User: The target is a bacterial ABM domain-containing protein, and the binder is a nanobody.

Target sequence: MRRARQFLSLAAPPVYSRFMTAPVLEIAMLNVRPGQTAEFEAAFAQAGRLIASIPGYRRHELQRCLEDAHKYVLLVWWDTLEAHTVGFRGSAEYGQWRALLHHFYDPFPVVEHFVPVTLPNS

Starting nanobody: QVQLAESGGGLVQPGGSLRLSCSASGGSFDFDKMGWYRQAPGKQRELVASIFSYLKVYTNYADSVKGRFTISRDNVEKRVYLEMNNLKPEDTAVYYCNAANEDGRYWGQGTQVTVSS

Where does it sit?

Model: The modelled site spans a helical stretch of the target including A45, G48, R49 and A52, strand residues R58 to L62 and W77, and loop residues including Y57 and D79. Numbering runs sequentially along each chain, with no antibody scheme. Every structure and binding outcome here comes from computation, not experiment.

User: What does the nanobody's N101->D do in CDR3?

Model: Predicted binding is essentially unchanged, so the starting sequence remains the working design. Both side chains only graze target R58 and R59, perhaps too lightly for the added charge to help. Elsewhere, binder Y54 loses its hydrogen bond to the backbone of target L62.

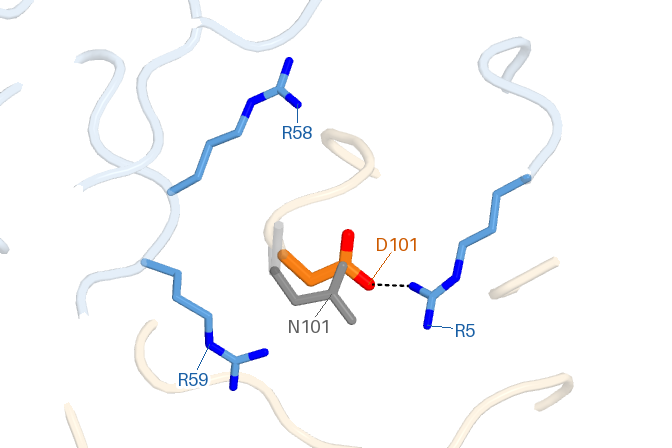
N101->D near target R58 and R59, with the old side chain gray, the new one orange and target residues blue. Each close-up shows one of several predicted models, with close polar atoms joined by dashes; only those that persist from model to model count as bonds in the text.

User: How about F52->K + E102->I?

Model: Computed binding goes down sharply, and the mutant has no reliable pose. In CDR2, F52 lies against target G48, R49, A52, Y57 and H60, while CDR3's E102 forms a salt bridge with target R59 and rests on W77. Losing either the ring or the acid could be responsible.

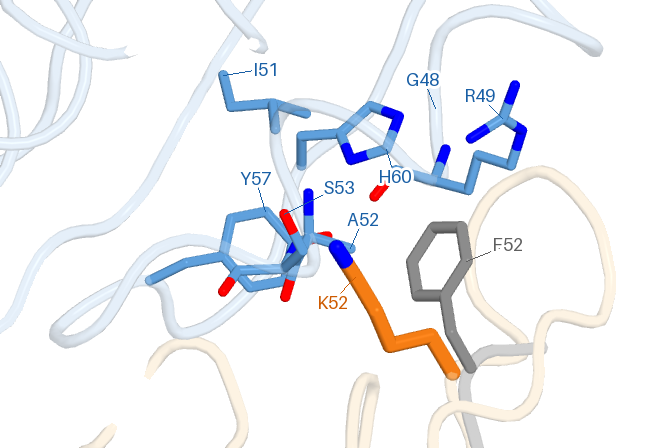
F52->K overlaid on the earlier pose, by target G48, R49, A52 and H60.

User: And F52->R + G104->V?

Model: This mutant ranks far lower and cannot be placed with confidence. Arginine would bring positive charge near target R49, and valine restricts the CDR3 backbone where glycine just brushes target R58. Their effects cannot be separated.

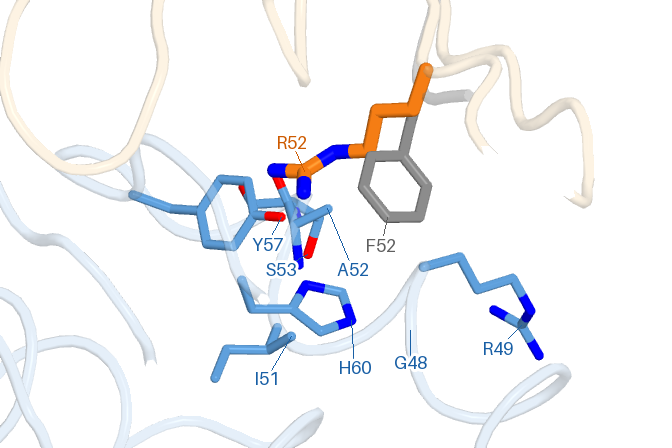
F52->R overlaid on the earlier pose, near target R49, A52 and Y57.

User: What happens with K33->H + Y58->K?

Model: The predicted effect is strongly negative, leaving the pose uncertain. K33 in CDR1 hydrogen-bonds to the backbone of target A52 and lies against A52 and Y57, a reach histidine may lack. Binder Y58 in CDR2 rests on target R49, which could repel a lysine.

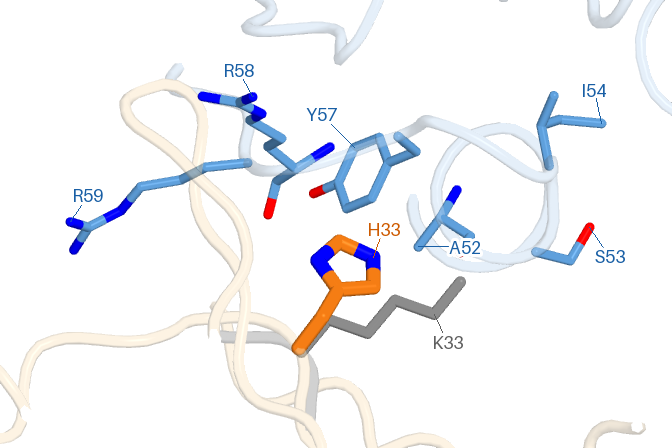
K33->H overlaid on the earlier pose, beside target A52 and Y57.

User: What about Y58->W + R105->Y?

Model: Predicted binding is greatly reduced, with no dependable pose. R105 in CDR3 makes a salt bridge with target D79 and a hydrogen bond to the backbone of target Y57. Tyrosine cannot supply that charge, though the bulkier tryptophan by target R49 may also contribute.

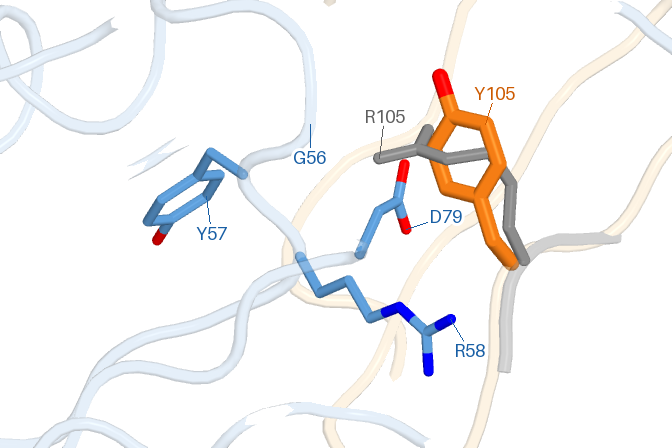
R105->Y overlaid on the earlier pose, near target Y57 and D79.

User: How does D32->E + Y54->Q fare?

Model: It ranks much lower, and no convincing complex emerges. D32 in CDR1 pairs with target R59, and glutamate keeps the charge but extends it farther. Y54 in CDR2 lies along target H60 and E61 and hydrogen-bonds to the L62 backbone, an arrangement flexible glutamine may not reproduce.

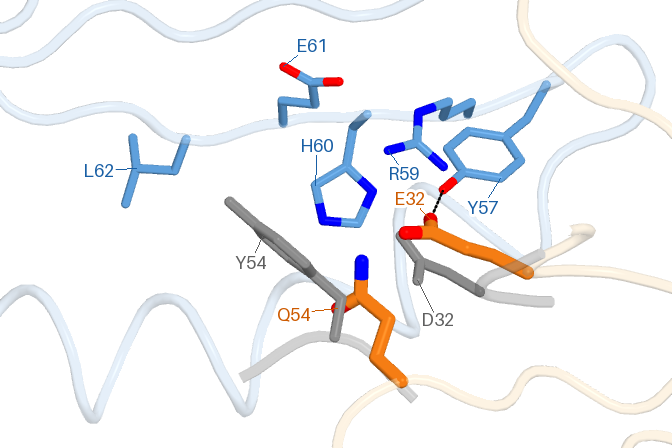
D32->E + Y54->Q with target R59, H60, E61 and L62.

User: And Y54->S + L55->Y?

Model: Computed binding drops steeply, without a trustworthy pose. Serine removes the ring from the target's strand, while tyrosine adds bulk where CDR2's L55 meets target A45. Moving the aromatic group one position along apparently does not preserve the fit.

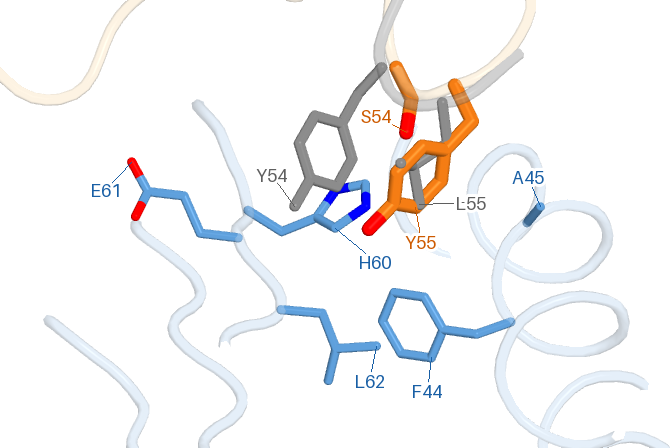
Y54->S + L55->Y near target A45, H60, E61 and L62.

User: What comes of Y58->L + R105->L?

Model: The predicted effect is large and negative, and the placement is unresolved. Leucine offers neither a flat ring for target R49 nor a charge for target D79. Either loss may matter.

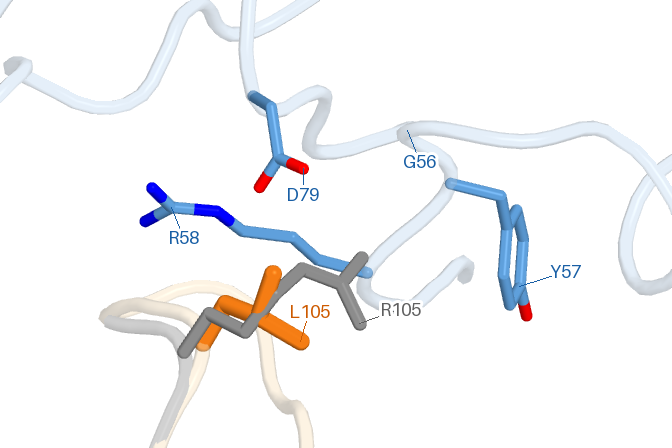
R105->L overlaid on the earlier pose, beside target Y57 and D79.

User: What does K33->T + F52->I do?

Model: The mutant ranks far lower, again lacking a reliable pose. Both original residues touch target A52 and Y57. Shorter, branched replacements plausibly leave that patch poorly covered, but neither substitution is isolated.

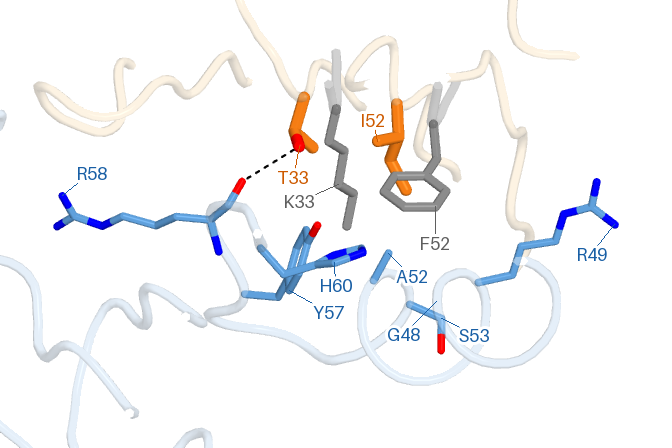
K33->T + F52->I around target R49, A52, Y57 and H60.

User: And D32->N alone?

Model: Predicted binding is improved, and this becomes the working design. Aspartate's salt bridge with target R59 gives way to hydrogen bonds with target Y57, R59 and the backbone of H60. An amide can both donate and accept hydrogen bonds, which probably suits this spot. Binder D30 and E102 remain to balance the arginine's charge.

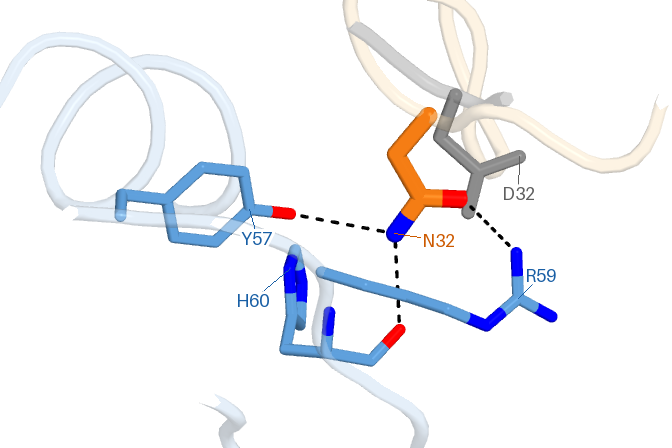
D32->N with target Y57, R59 and H60.

User: On that background, what about K56->N + D103->A?

Model: Computed binding goes down. In CDR2, K56 rests against target A45, whereas asparagine hydrogen-bonds to its backbone. In CDR3, position 103 skims target R58 before and after. Lost lysine packing or lost negative charge might outweigh the new bond, but the contacts do not settle it.

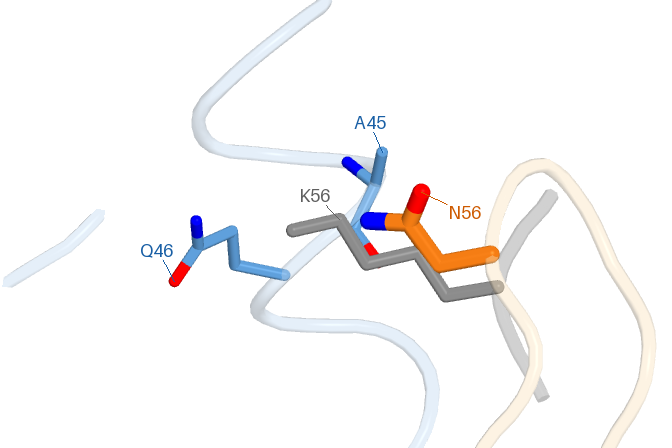
K56->N beside target A45 and Q46.

User: What does Y54->S do by itself?

Model: Predicted binding is heavily reduced. Tyrosine's contacts with target H60, E61 and the L62 backbone disappear, and serine only brushes target A45. The pose shifts, costing binder N32 its hydrogen bond to R59 and binder K56 its contact with A45. This suggests that the tyrosine helps position both CDR1 and CDR2.

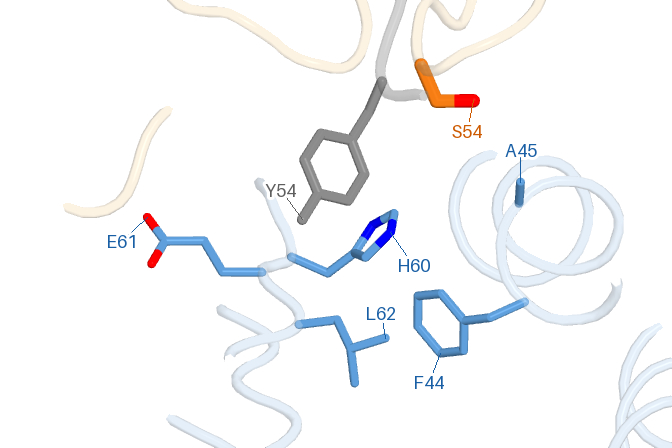
Y54->S with target A45, H60, E61 and L62.

User: How about F52->Y + N101->D?

Model: This mutant ranks higher and becomes the working design, carrying both substitutions along with N32. Tyrosine covers target G48, R49, A52 and H60 just as phenylalanine does, and D101 still only grazes target R58 and R59, so the contacts do not explain the gain. N101->D makes little difference in the starting sequence, which hints at the tyrosine, but neither is tested alone on this background.

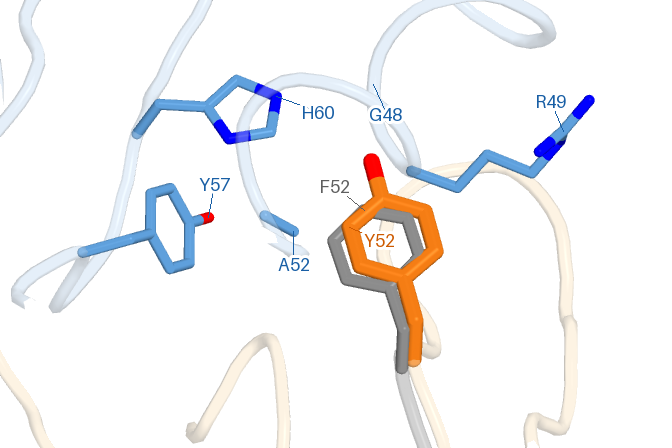
F52->Y against target G48, R49, A52 and H60.

User: From there, what does Y52->A + D103->G do?

Model: The predicted effect is severely negative, with no credible pose. Alanine's methyl group cannot span target G48, R49, A52 and H60 as the ring does. Glycine also removes a charge near target R58 and may loosen CDR3, so the cause could be shared.

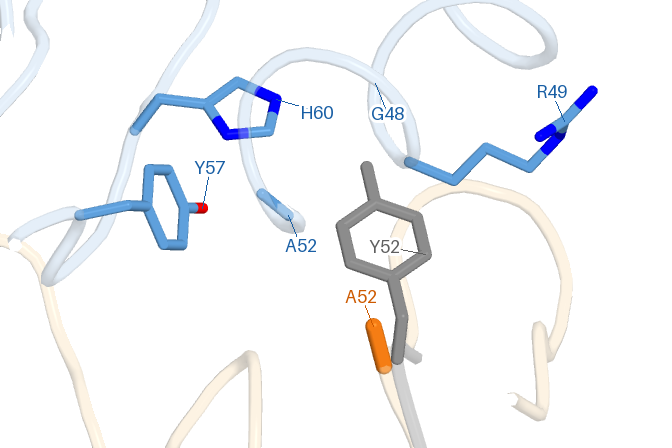
Y52->A overlaid on the earlier pose, by target G48, R49, A52 and H60.

User: And Y52->Q + D101->Y?

Model: Computed binding falls a long way, and the pose is undetermined. Glutamine lacks the broad face that tyrosine lays on the target's helix. Meanwhile, a large ring replaces the small acid near target R58 and R59, which could disturb CDR3.

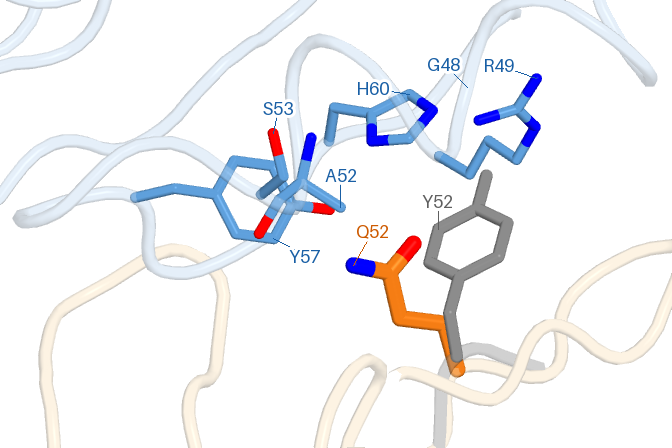
Y52->Q overlaid on the earlier pose, near target R49, A52 and H60.

User: What happens with R105->Q?

Model: Predicted binding is reduced. The nanobody adopts a different pose, in which glutamine hydrogen-bonds to the backbone of target F108 in place of arginine's links to target D79 and the Y57 backbone. Arginine's length and charge seem to help hold the nanobody at its original site.

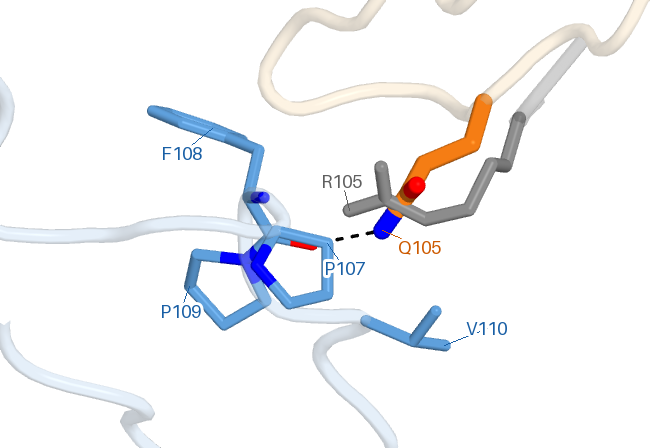
R105->Q near target P107, F108 and P109, with the earlier binder overlaid on the mutant's pose.

User: And the nanobody's Y58->R?

Model: It ranks lower. The new arginine still lies against target R49, but now like charges sit close together. The pose shifts, and binder K56 loses contact with target A45. Repulsion is a likely contributor, since tyrosine provides the packing without the charge.

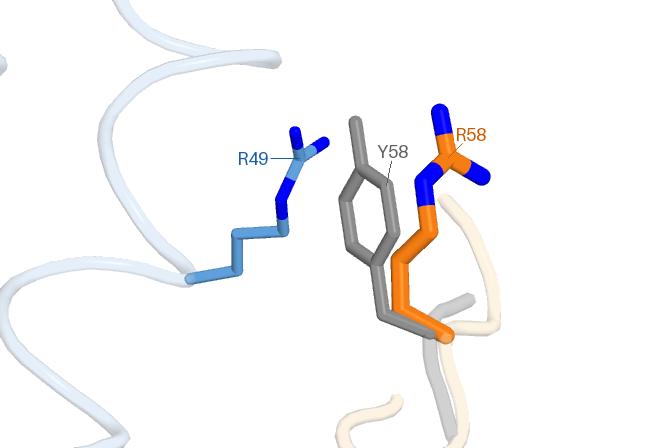
Y58->R beside target R49, with the earlier binder overlaid on the mutant's pose.

User: What does Y52->E do?

Model: Computed binding goes down by a wide margin. Glutamate keeps contact with target A52 but loses G48, R49 and H60, and it forms no salt bridge with R49. The pose shifts, bringing binder L55 against target F44 without making up the loss. This single substitution suggests that the patch needs a ring's surface more than a complementary charge.

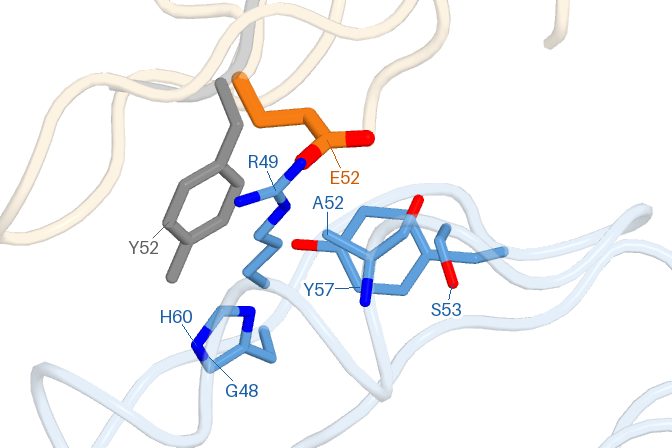
Y52->E with target G48, R49, A52 and H60.

User: How does Y54->D fare?

Model: The predicted effect is negative. Aspartate makes no stable contact with the target, where tyrosine engages H60, E61 and the L62 backbone. As the pose moves, binder L55 and K56 both leave target A45. Target E61 might repel the acid, but neutral serine also ranks lower, so lost ring surface and reach are the likelier common cause.

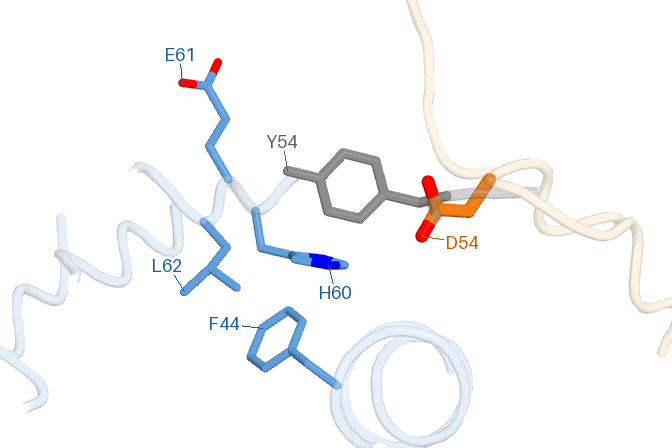
Y54->D near target H60, E61 and L62.

User: Which design is best overall?

Model: The working design with D32->N + F52->Y + N101->D ranks far higher than the start, though its predicted interface is only moderately confident.

Final nanobody: QVQLAESGGGLVQPGGSLRLSCSASGGSFDFNKMGWYRQAPGKQRELVASIYSYLKVYTNYADSVKGRFTISRDNVEKRVYLEMNNLKPEDTAVYYCNAADEDGRYWGQGTQVTVSS

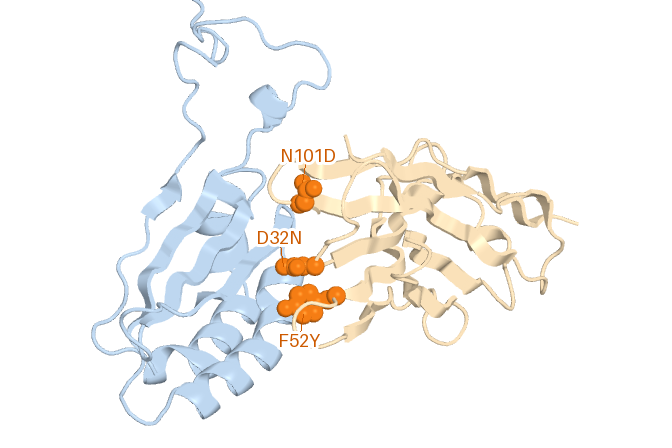
The final complex, with the target pale blue, the nanobody pale orange and the side chains that differ from the start as orange spheres.

User: What does this target want from a binder?

Model: The predictions favor aromatic rings in CDR2: tyrosine or phenylalanine at 52 over target G48, R49, A52 and H60, tyrosine at 54 along target H60 to L62, and tyrosine at 58 against target R49. Binder L55 and K56 add packing on target A45.

Around those rings, they favor well-placed polar groups. Binder D30 and E102 pair with target R59, while a neutral amide at 32 hydrogen-bonds to target Y57, R59 and the H60 backbone. Binder K33 reaches the backbone of target A52, and R105 links target D79 with the Y57 backbone. The evidence for D30, K33, L55, K56 and E102 is weaker, because none is changed alone.

The predictions argue against nonaromatic residues at binder position 52, short side chains at 54, positive charge at 58 and losing the arginine at 105. On this arginine-rich surface, they favor keeping shape and hydrogen-bond geometry over simply adding acids.